Shaping a nanobody against an SseB N-terminal domain-containing protein

The starting design is a nanobody of 116 residues that sits with its second binding loop, CDR2, alongside a strand of its target, an SseB protein N-terminal domain-containing protein. Every structure and every outcome described here is computed, and none has been measured.

Target sequence: MFKKLKQKSLQKQTERNIRQRDASQVNEPLTKLGLLVDESEFQDFEELYDFSMLLGIQRKDVKVFSFLPTKQKLPSLRQNQIYHKDFTWKGEIHNQNAREFLEMPFDVLIGYYKGSHEFLDLMVSASKAKFKVGVARADPRFYDLIIEIEPEEISAFKTELKKYLKILKKIS

Starting nanobody: EVQLVESGGGLVQPGRSLTLSCAASGFTFIDYTMGWYRQAPGKQRELVAAIGNIVMLYADSVKGRFTISRDNAKNSIYLQMNSLRPEDTALYYCAAALDGLDFRYWGQGTQVTVSS

Here is the predicted structure of the unmutated complex.
């Protein structure tokens, strides 16, 4: 019961963020890359940092933030992790590292999680990233580019991502 | 001969919805990226949305309001336009590209006018 009320509140905030997005800089070339992942689906973080080599940017300019699907009351979170209790019933994010990530003006943000995810959808919508990329079954309201490839097929995703970022002149 | 035929345009009030359709013929439809462009008077033609087999791309001005879809069995694409605004008033073109976003084939367009 409480979970369903929180879910509705998060959806309202997500929709508000969509309407308020500033996309004046969606055409900027890629230098800084952000990734949001669901740890229930994908845990190979080195493959994510290796996007730097694929896309011709520096590894230090790739930032990964993850959702930890834990039920523990007081988990020990890494600096780049968030879990369900960091989201308030009003849809606020009480995780300073997550708030700093969302304020970063990434040239590209990849929502690297399939389908809908009430918490990660909110984070994507709140991100200051200039250009947003989704994967299989991503909601087209949040993303500029959607590549319908499952997260498990990361090699195929990397190939299509590189192709379309070149077409869009974000990389050479 | 390649043909792209748009339909579904019209005069609508702000806040209402409209669905555009484009029927394609004369090429192997599944091999092409399809797109919707629009051009308002005195402005440059701009991409609204594009759809390949596994990739979709949206202009920022229409995200959350417009949805592109394709039906490969009917050689058709659609643009569902919701929450229409006066600034959406334009001639809407269907387009096709064999590679990337290099659109080589164009329809004649369908007019969408959003006015009270």
């Amino acid at each position: 019961m409480f979970k369903k009320l929180k879910q509705k509140s998060l959806q309202k905030q997500t929709e508000r963020n969509i309407r308020q997005r500033d996309a004046s800089q969606v055409n900027e070339p890629l230098t800084k890359l952000g990734l949001l992942v669901d740890e229930s689906e994908f845990q190979d973080f080195e493959e994510l940092y290796d996007f730097s080599m694929l896309l011709g940017i520096q590894r230090k300019d790739v930032k990964v933030f993850s959702f930890l699907p834990t039920k523990q009351k007081l988990p020990s979170l890494r600096q780049n992790q968030i879990y369900h209790k960091d989201f308030t019933w009003k849809g606020e994010i009480h995780n300073q590292n997550a708030r700093e990530f969302l304020e970063m003006p990434f040239d590209v943000l990849i929502g690297y999680y399939k389908g809908s995810h009430e918490f990660l959808d909110l984070m994507v919508s709140a991100s200051k990233a200039k250009f947003k990329v989704g994967v299989a079954r991503a909601d087209p309201r949040f993303y500029d580019l959607i590549i319908e490839i499952e997260p498990e097929e990361i090699s195929a995703f990397k190939t299509e991502l590189k192709k379309y970022l070149k077409i869009l002149k974000k990389i050479s | 001969e390649v043909q792209l035929v748009e339909s579904g345009g019209g005069l609508v009030q702000p806040g209402r919805s409209l669905t555009l359709s484009c029927a394609a013929s004369g090429f192997t439809f599944i091999d092409y990226t399809m797109g919707w462009y629009r051009q308002a008077p005195g402005k440059q033609r701009e991409l609204v949305a594009a759809i390949g087999n596994i990739v979709m791309l949206y202009a920022d001005s229409v995200k959350g309001r417009f949805t592109i879809s394709r039906d490969n069995a009917k050689n058709s694409i659609y643009l569902q336009m919701n929450s229409l605004r006066p600034e959406d008033t334009a001639l809407y073109y269907c387009a096709a590209a064999l590679d990337g976003l290099d659109f080589r084939y164009w329809g004649q367009g369908t007019q969408v006018t959003v006015s009270s």

Residues are numbered sequentially along each chain, with no antibody scheme. Binder residues I54, M56 and Y58 form backbone-to-backbone hydrogen bonds with target E148, I146 and D144, respectively. Between them, binder V55 rests on target I147 and Y164, and binder L57 on target L145 and L168. In CDR3, L101 meets I167 on a target helix, while framework residues D60 and K63 lie near target D144.

Each step makes one or more swaps in the parent sequence, meaning the best design so far, and is judged against it.

The first step pairs T33I in CDR1 with L98G in CDR3, and together they make predicted binding stronger. Threonine only grazes target Y164, whereas isoleucine packs against it, as suits a larger nonpolar side chain beside an aromatic ring. Position 98 has no lasting target contact either way. Binder V55 also gains contact with target L145, and binder L57 with target F131. The credit cannot be divided between the swaps, and both enter the parent sequence.

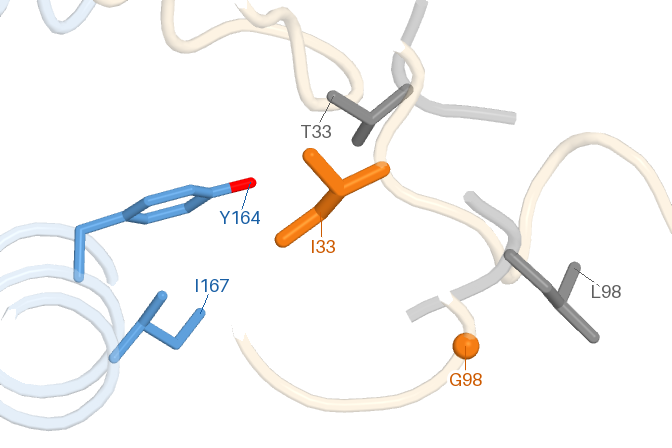
Binder swaps T33I and L98G with target Y164 and I167, showing old side chains in gray, new ones in orange and target residues in blue. The close-ups each come from a single predicted structure, whose polar contacts are dashed; the description keeps to bonds found in a majority of the models.

The next step is I54R in CDR2, which on this prediction would make binding weaker. Arginine keeps the backbone pairing with target E148, adds a hydrogen bond to that residue's backbone and leans against it. It gives up isoleucine's packing on target I149 and E160, however, and the new contacts apparently do not repay the loss. The swap is set aside.

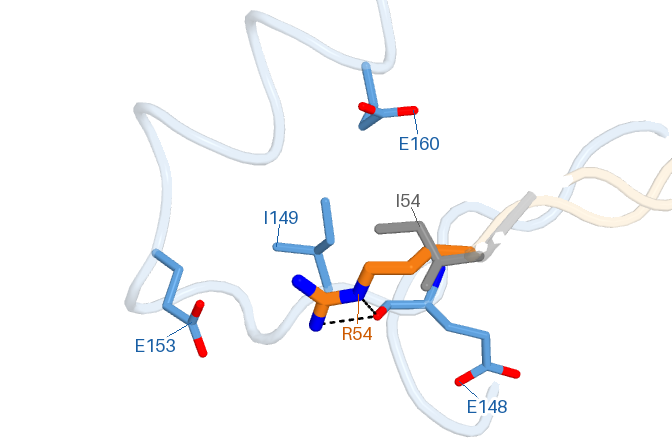
Binder swap I54R with target E148, I149, E153 and E160.

The binder bearing I33V and G98L is predicted to stick to the target far worse than the parent sequence. Valine, a carbon shorter than isoleucine, hardly reaches target Y164, and the restored leucine again finds no stable partner. Binder V55 loses target L145 and I147, and binder L57 loses target F131. Reach at position 33 may matter, or glycine may help CDR3 adopt a useful shape. Neither swap is kept.

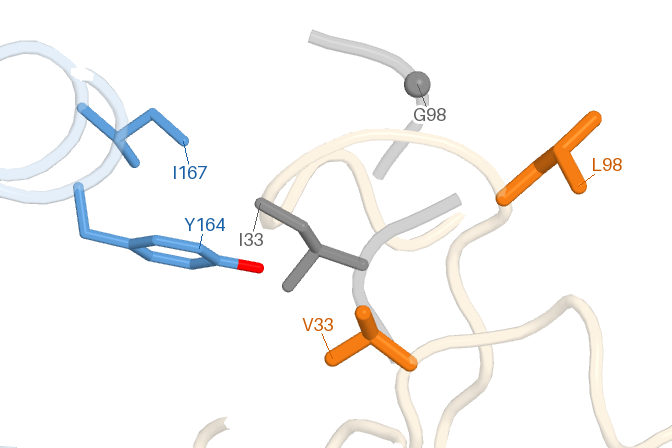
Binder swaps I33V and G98L with target Y164 and I167.

M56I with Y58I, both in CDR2, makes computed binding much weaker. Both backbone pairings survive, and I58 picks up contact with target P140, but I56 lacks methionine's packing against target I146 and E148. Binder V55 and L57 also lose the same contacts as in the previous step. Backbone pairing alone seems insufficient when the surrounding side chains fit less well, and the parent sequence stands.

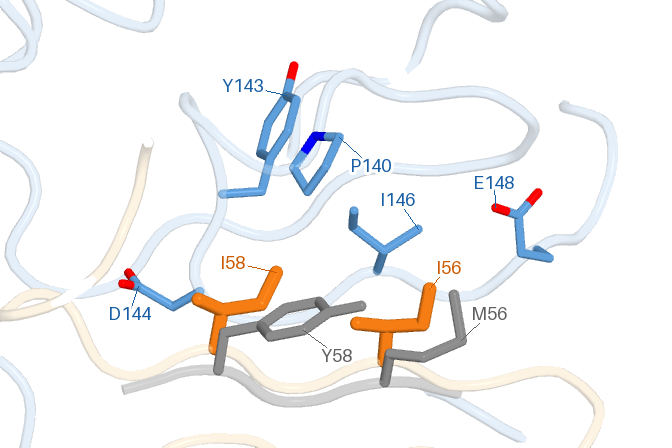
Binder swaps M56I and Y58I with target P140, Y143, D144, I146 and E148.

On the next prediction, L57N in CDR2 would make binding far weaker. In the parent sequence, leucine lies against target F131 and L145, both nonpolar strand residues. With asparagine the binder cannot be placed reliably, so there are no new contacts to read. A polar amide is probably a poor match for this greasy patch, and leucine stays.

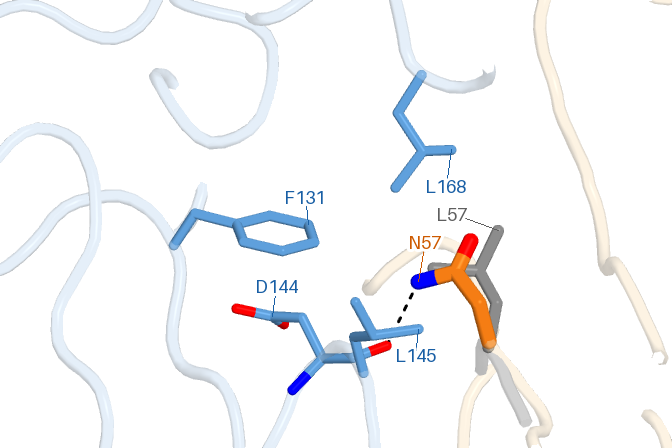
Binder swap L57N with target F131, D144, L145 and L168.

The binder bearing D31R in CDR1, I54R in CDR2 and R104Q in CDR3 is expected to stick better than the parent sequence. R54 again keeps the pairing with target E148 and adds a hydrogen bond to its backbone, while losing isoleucine's packing. Since I54R alone is unfavorable in this same parent, the gain presumably depends on one or both of its companions. Neither position holds a contact with the target before or after, so the contacts do not explain it. All three swaps are carried forward.

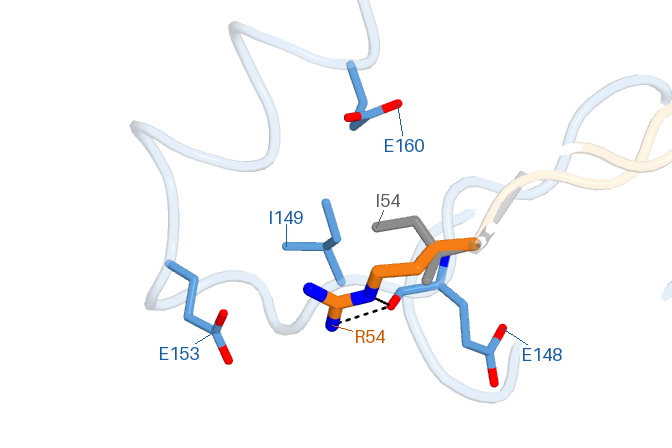
Binder swap I54R with target E148, I149, E153 and E160.

Combining I33T, Y58Q and the CDR3 swap G100Y makes modelled binding much weaker. Where glycine only brushes target I167, Y100 packs against target E160, K163, Y164 and I167 and hydrogen bonds to E160. Q58 adds hydrogen bonds to the backbone of target P140 and Y143. Against this, T33 lets go of target Y164, binder V55 leaves target L145 and I147, and binder R54 loses its extra hydrogen bond. The new contacts may come at the expense of more valuable central packing. None of the swaps is retained.

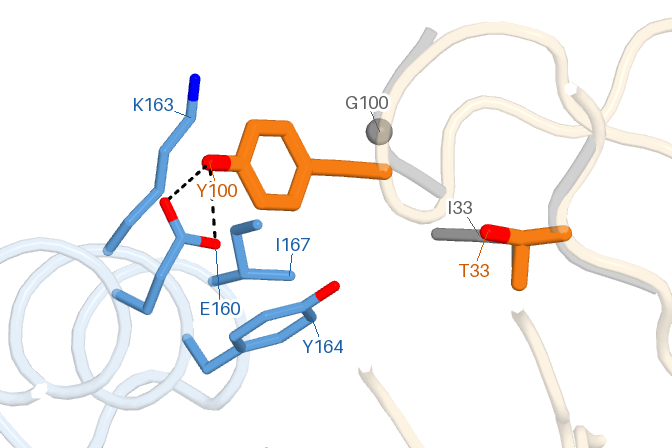
Binder swaps G100Y and I33T with target E160, K163, Y164 and I167, the old binder laid onto the new pose.

Taken alone, M56I would make binding far weaker, according to the prediction. The backbone bond to target I146 persists, but the side chain no longer packs on that residue. Binder R54 also loses its extra bond to target E148, although binder Y58 gains target P140. Here the cost belongs to a single swap: isoleucine branches close to the backbone and probably cannot lie across I146 as the longer, flexible methionine does. Methionine remains.

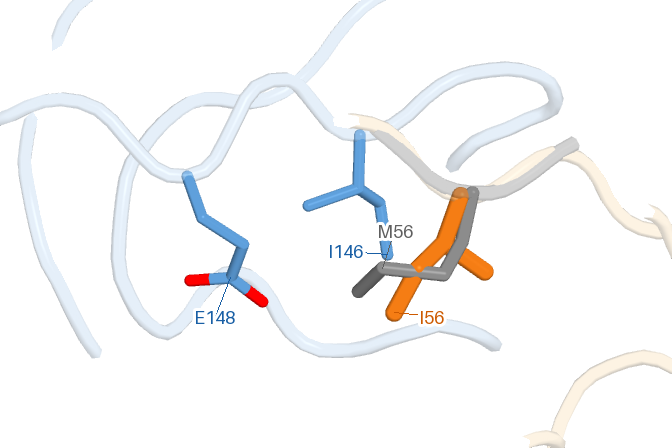
Binder swap M56I with target I146 and E148.

The binder bearing L101F in CDR3 is predicted to hold the target less well than the parent sequence. Leucine touches target I167, and phenylalanine touches both I167 and L168, while binder R54 loses its extra hydrogen bond to target E148. The bulkier ring may disturb the fit elsewhere, though the contacts give no firm explanation. The parent keeps leucine.

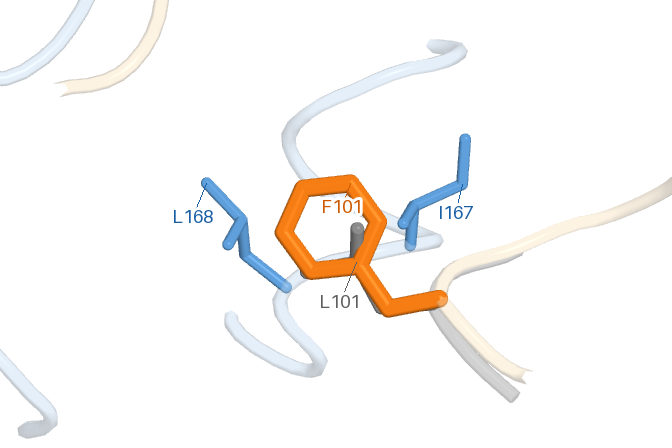
Binder swap L101F with target I167 and L168.

Y58K in CDR2 makes predicted binding weaker. Lysine preserves tyrosine's backbone pairing with target D144 and adds a hydrogen bond to the backbone of target P140. The binder settles in a different position, gaining a salt bridge from its D99 to target K163, but its I33 leaves target Y164 and its V55 leaves target L145 and I147. Polar gains again appear not to cover the lost nonpolar packing, and the swap is dropped.

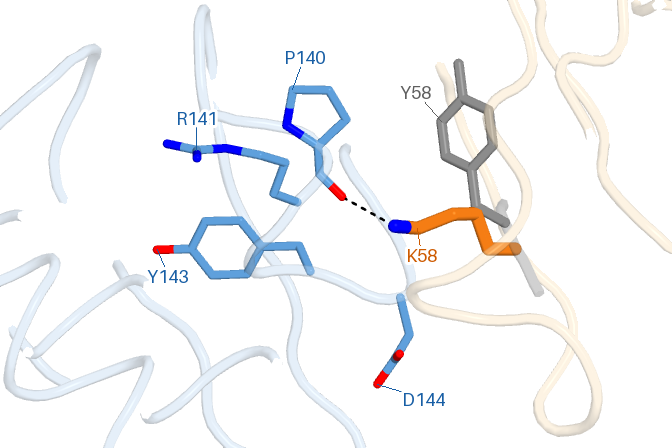
Binder swap Y58K with target P140, R141, Y143 and D144.

The next step combines R54T, M56I and L101H, which on this prediction would make binding far weaker. The parent's residues engage target E148, I146 and I167, respectively, but the variant has no dependable placement. M56I is already costly alone and may account for much of this, leaving the effects of threonine and histidine unresolved. The parent sequence is unchanged.

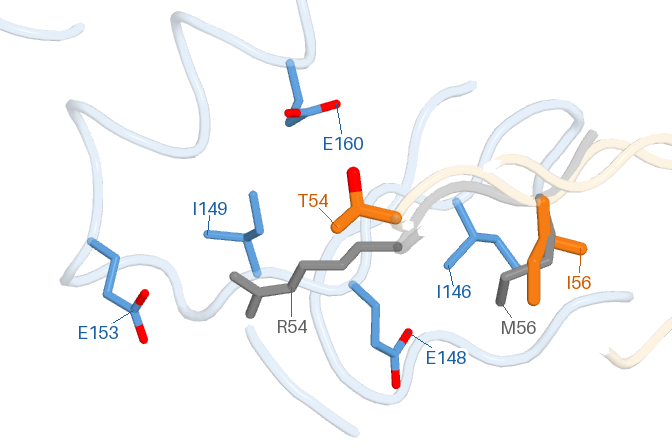
Binder swaps R54T and M56I with target I146, E148, I149, E153 and E160, the variant laid onto the earlier design's pose.

The binder bearing R54K is computed to stick better than the parent sequence. Lysine keeps the backbone pairing with target E148 and does without arginine's additional hydrogen bond. Both side chains are positive, in a region with several target glutamates, so neither net charge nor the contacts explain the preference. K54 joins the parent sequence.

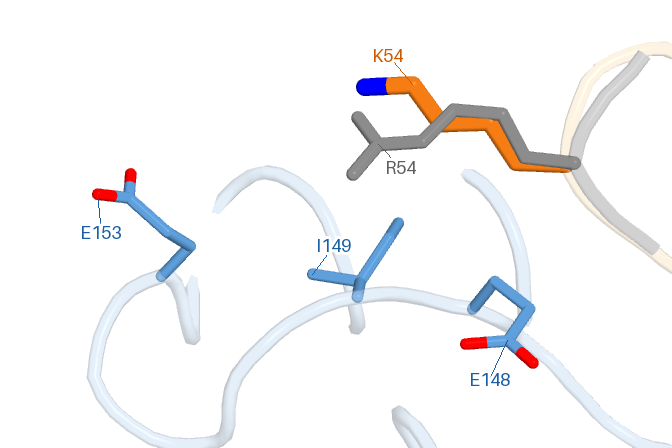
Binder swap R54K with target E148, I149 and E153.

I33Y together with L101R makes expected binding much weaker. The parent's isoleucine and leucine rest on Y164 and I167 of the target helix, and the variant yields no trustworthy arrangement. Tyrosine may be too large for its space, or arginine may bring a charge onto a nonpolar surface, but this step cannot tell them apart. Both are discarded.

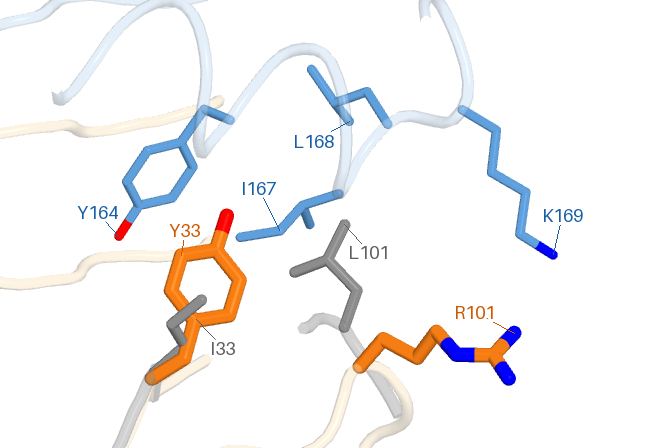
Binder swaps L101R and I33Y with target Y164, I167, L168 and K169, the variant laid onto the earlier design's pose.

As modelled, I33L, M56V and G100S would together make binding far weaker. In the parent, I33 packs against target Y164, M56 lies on target I146 and G100 skims target I167. Where the variant sits is uncertain. Valine is short and branches as isoleucine does, which makes position 56 a plausible suspect, although no swap is isolated here. The parent stays as it is.

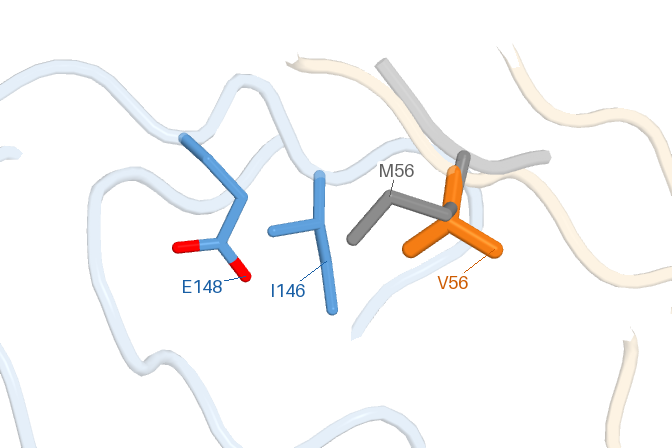
Binder swap M56V with target I146 and E148.

The binder bearing G52V in CDR2 is predicted to stick far worse than the parent sequence. Glycine makes only glancing contact with target Y164, and with valine no convincing complex emerges. There may be no room for a side chain here, or the loop may need a backbone shape that glycine adopts more easily. G52 is retained.

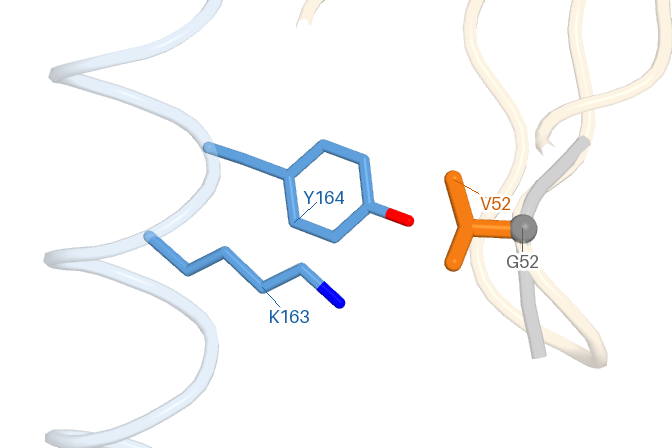
Binder swap G52V with target K163 and Y164, the variant laid onto the earlier design's pose.

K54G makes computed binding much weaker. Lysine's only steady contact is its backbone bond to target E148, which glycine could in principle also make, yet the variant cannot be positioned with confidence. Glycine's flexibility may loosen the stretch of CDR2 that pairs with the target strand. Lysine stays.

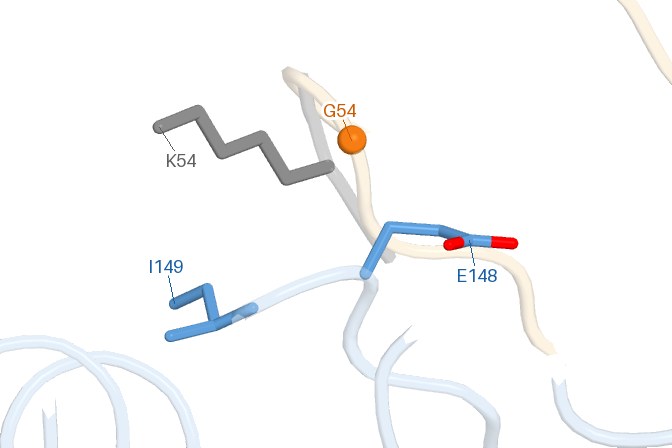
Binder swap K54G with target E148 and I149.

The best design overall carries D31R, T33I, I54K, L98G and R104Q. It is predicted to bind far better than the starting design, and its interface is modelled with confidence.

Final nanobody: EVQLVESGGGLVQPGRSLTLSCAASGFTFIRYIMGWYRQAPGKQRELVAAIGNKVMLYADSVKGRFTISRDNAKNSIYLQMNSLRPEDTALYYCAAAGDGLDFQYWGQGTQVTVSS

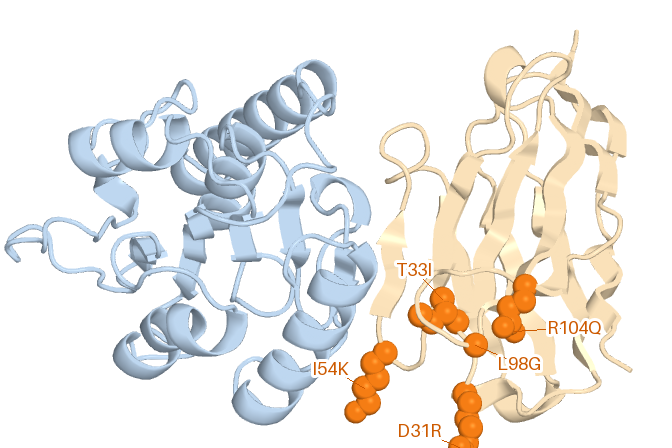
The whole final complex, with the target in pale blue, the binder in pale orange and the side chains that differ from the start as orange spheres.

The predictions favor a binder whose positions 54, 56 and 58 pair through the backbone with target E148, I146 and D144, supported by well-fitted nonpolar side chains. These are V55 against target L145, I147 and Y164, a flexible M56 across target I146, and L57 against target F131, L145 and L168. On the target helix, Y164 is best served by isoleucine at binder position 33, a choice that arrives together with G98, and I167 by leucine at 101. Binder D60 and K63 add salt bridges to target R21 and D144, though no swap tests them.

The predictions also favor glycine at 52, tyrosine at 58, and lysine over arginine or glycine at 54, with R31 and Q104 helping as a pair for reasons the contacts do not reveal. They argue against a side chain branched near the backbone at 56, a polar one at 57 and a bulkier ring at 101, and against extra contacts that come at the price of lifting binder I33 and V55 off the target.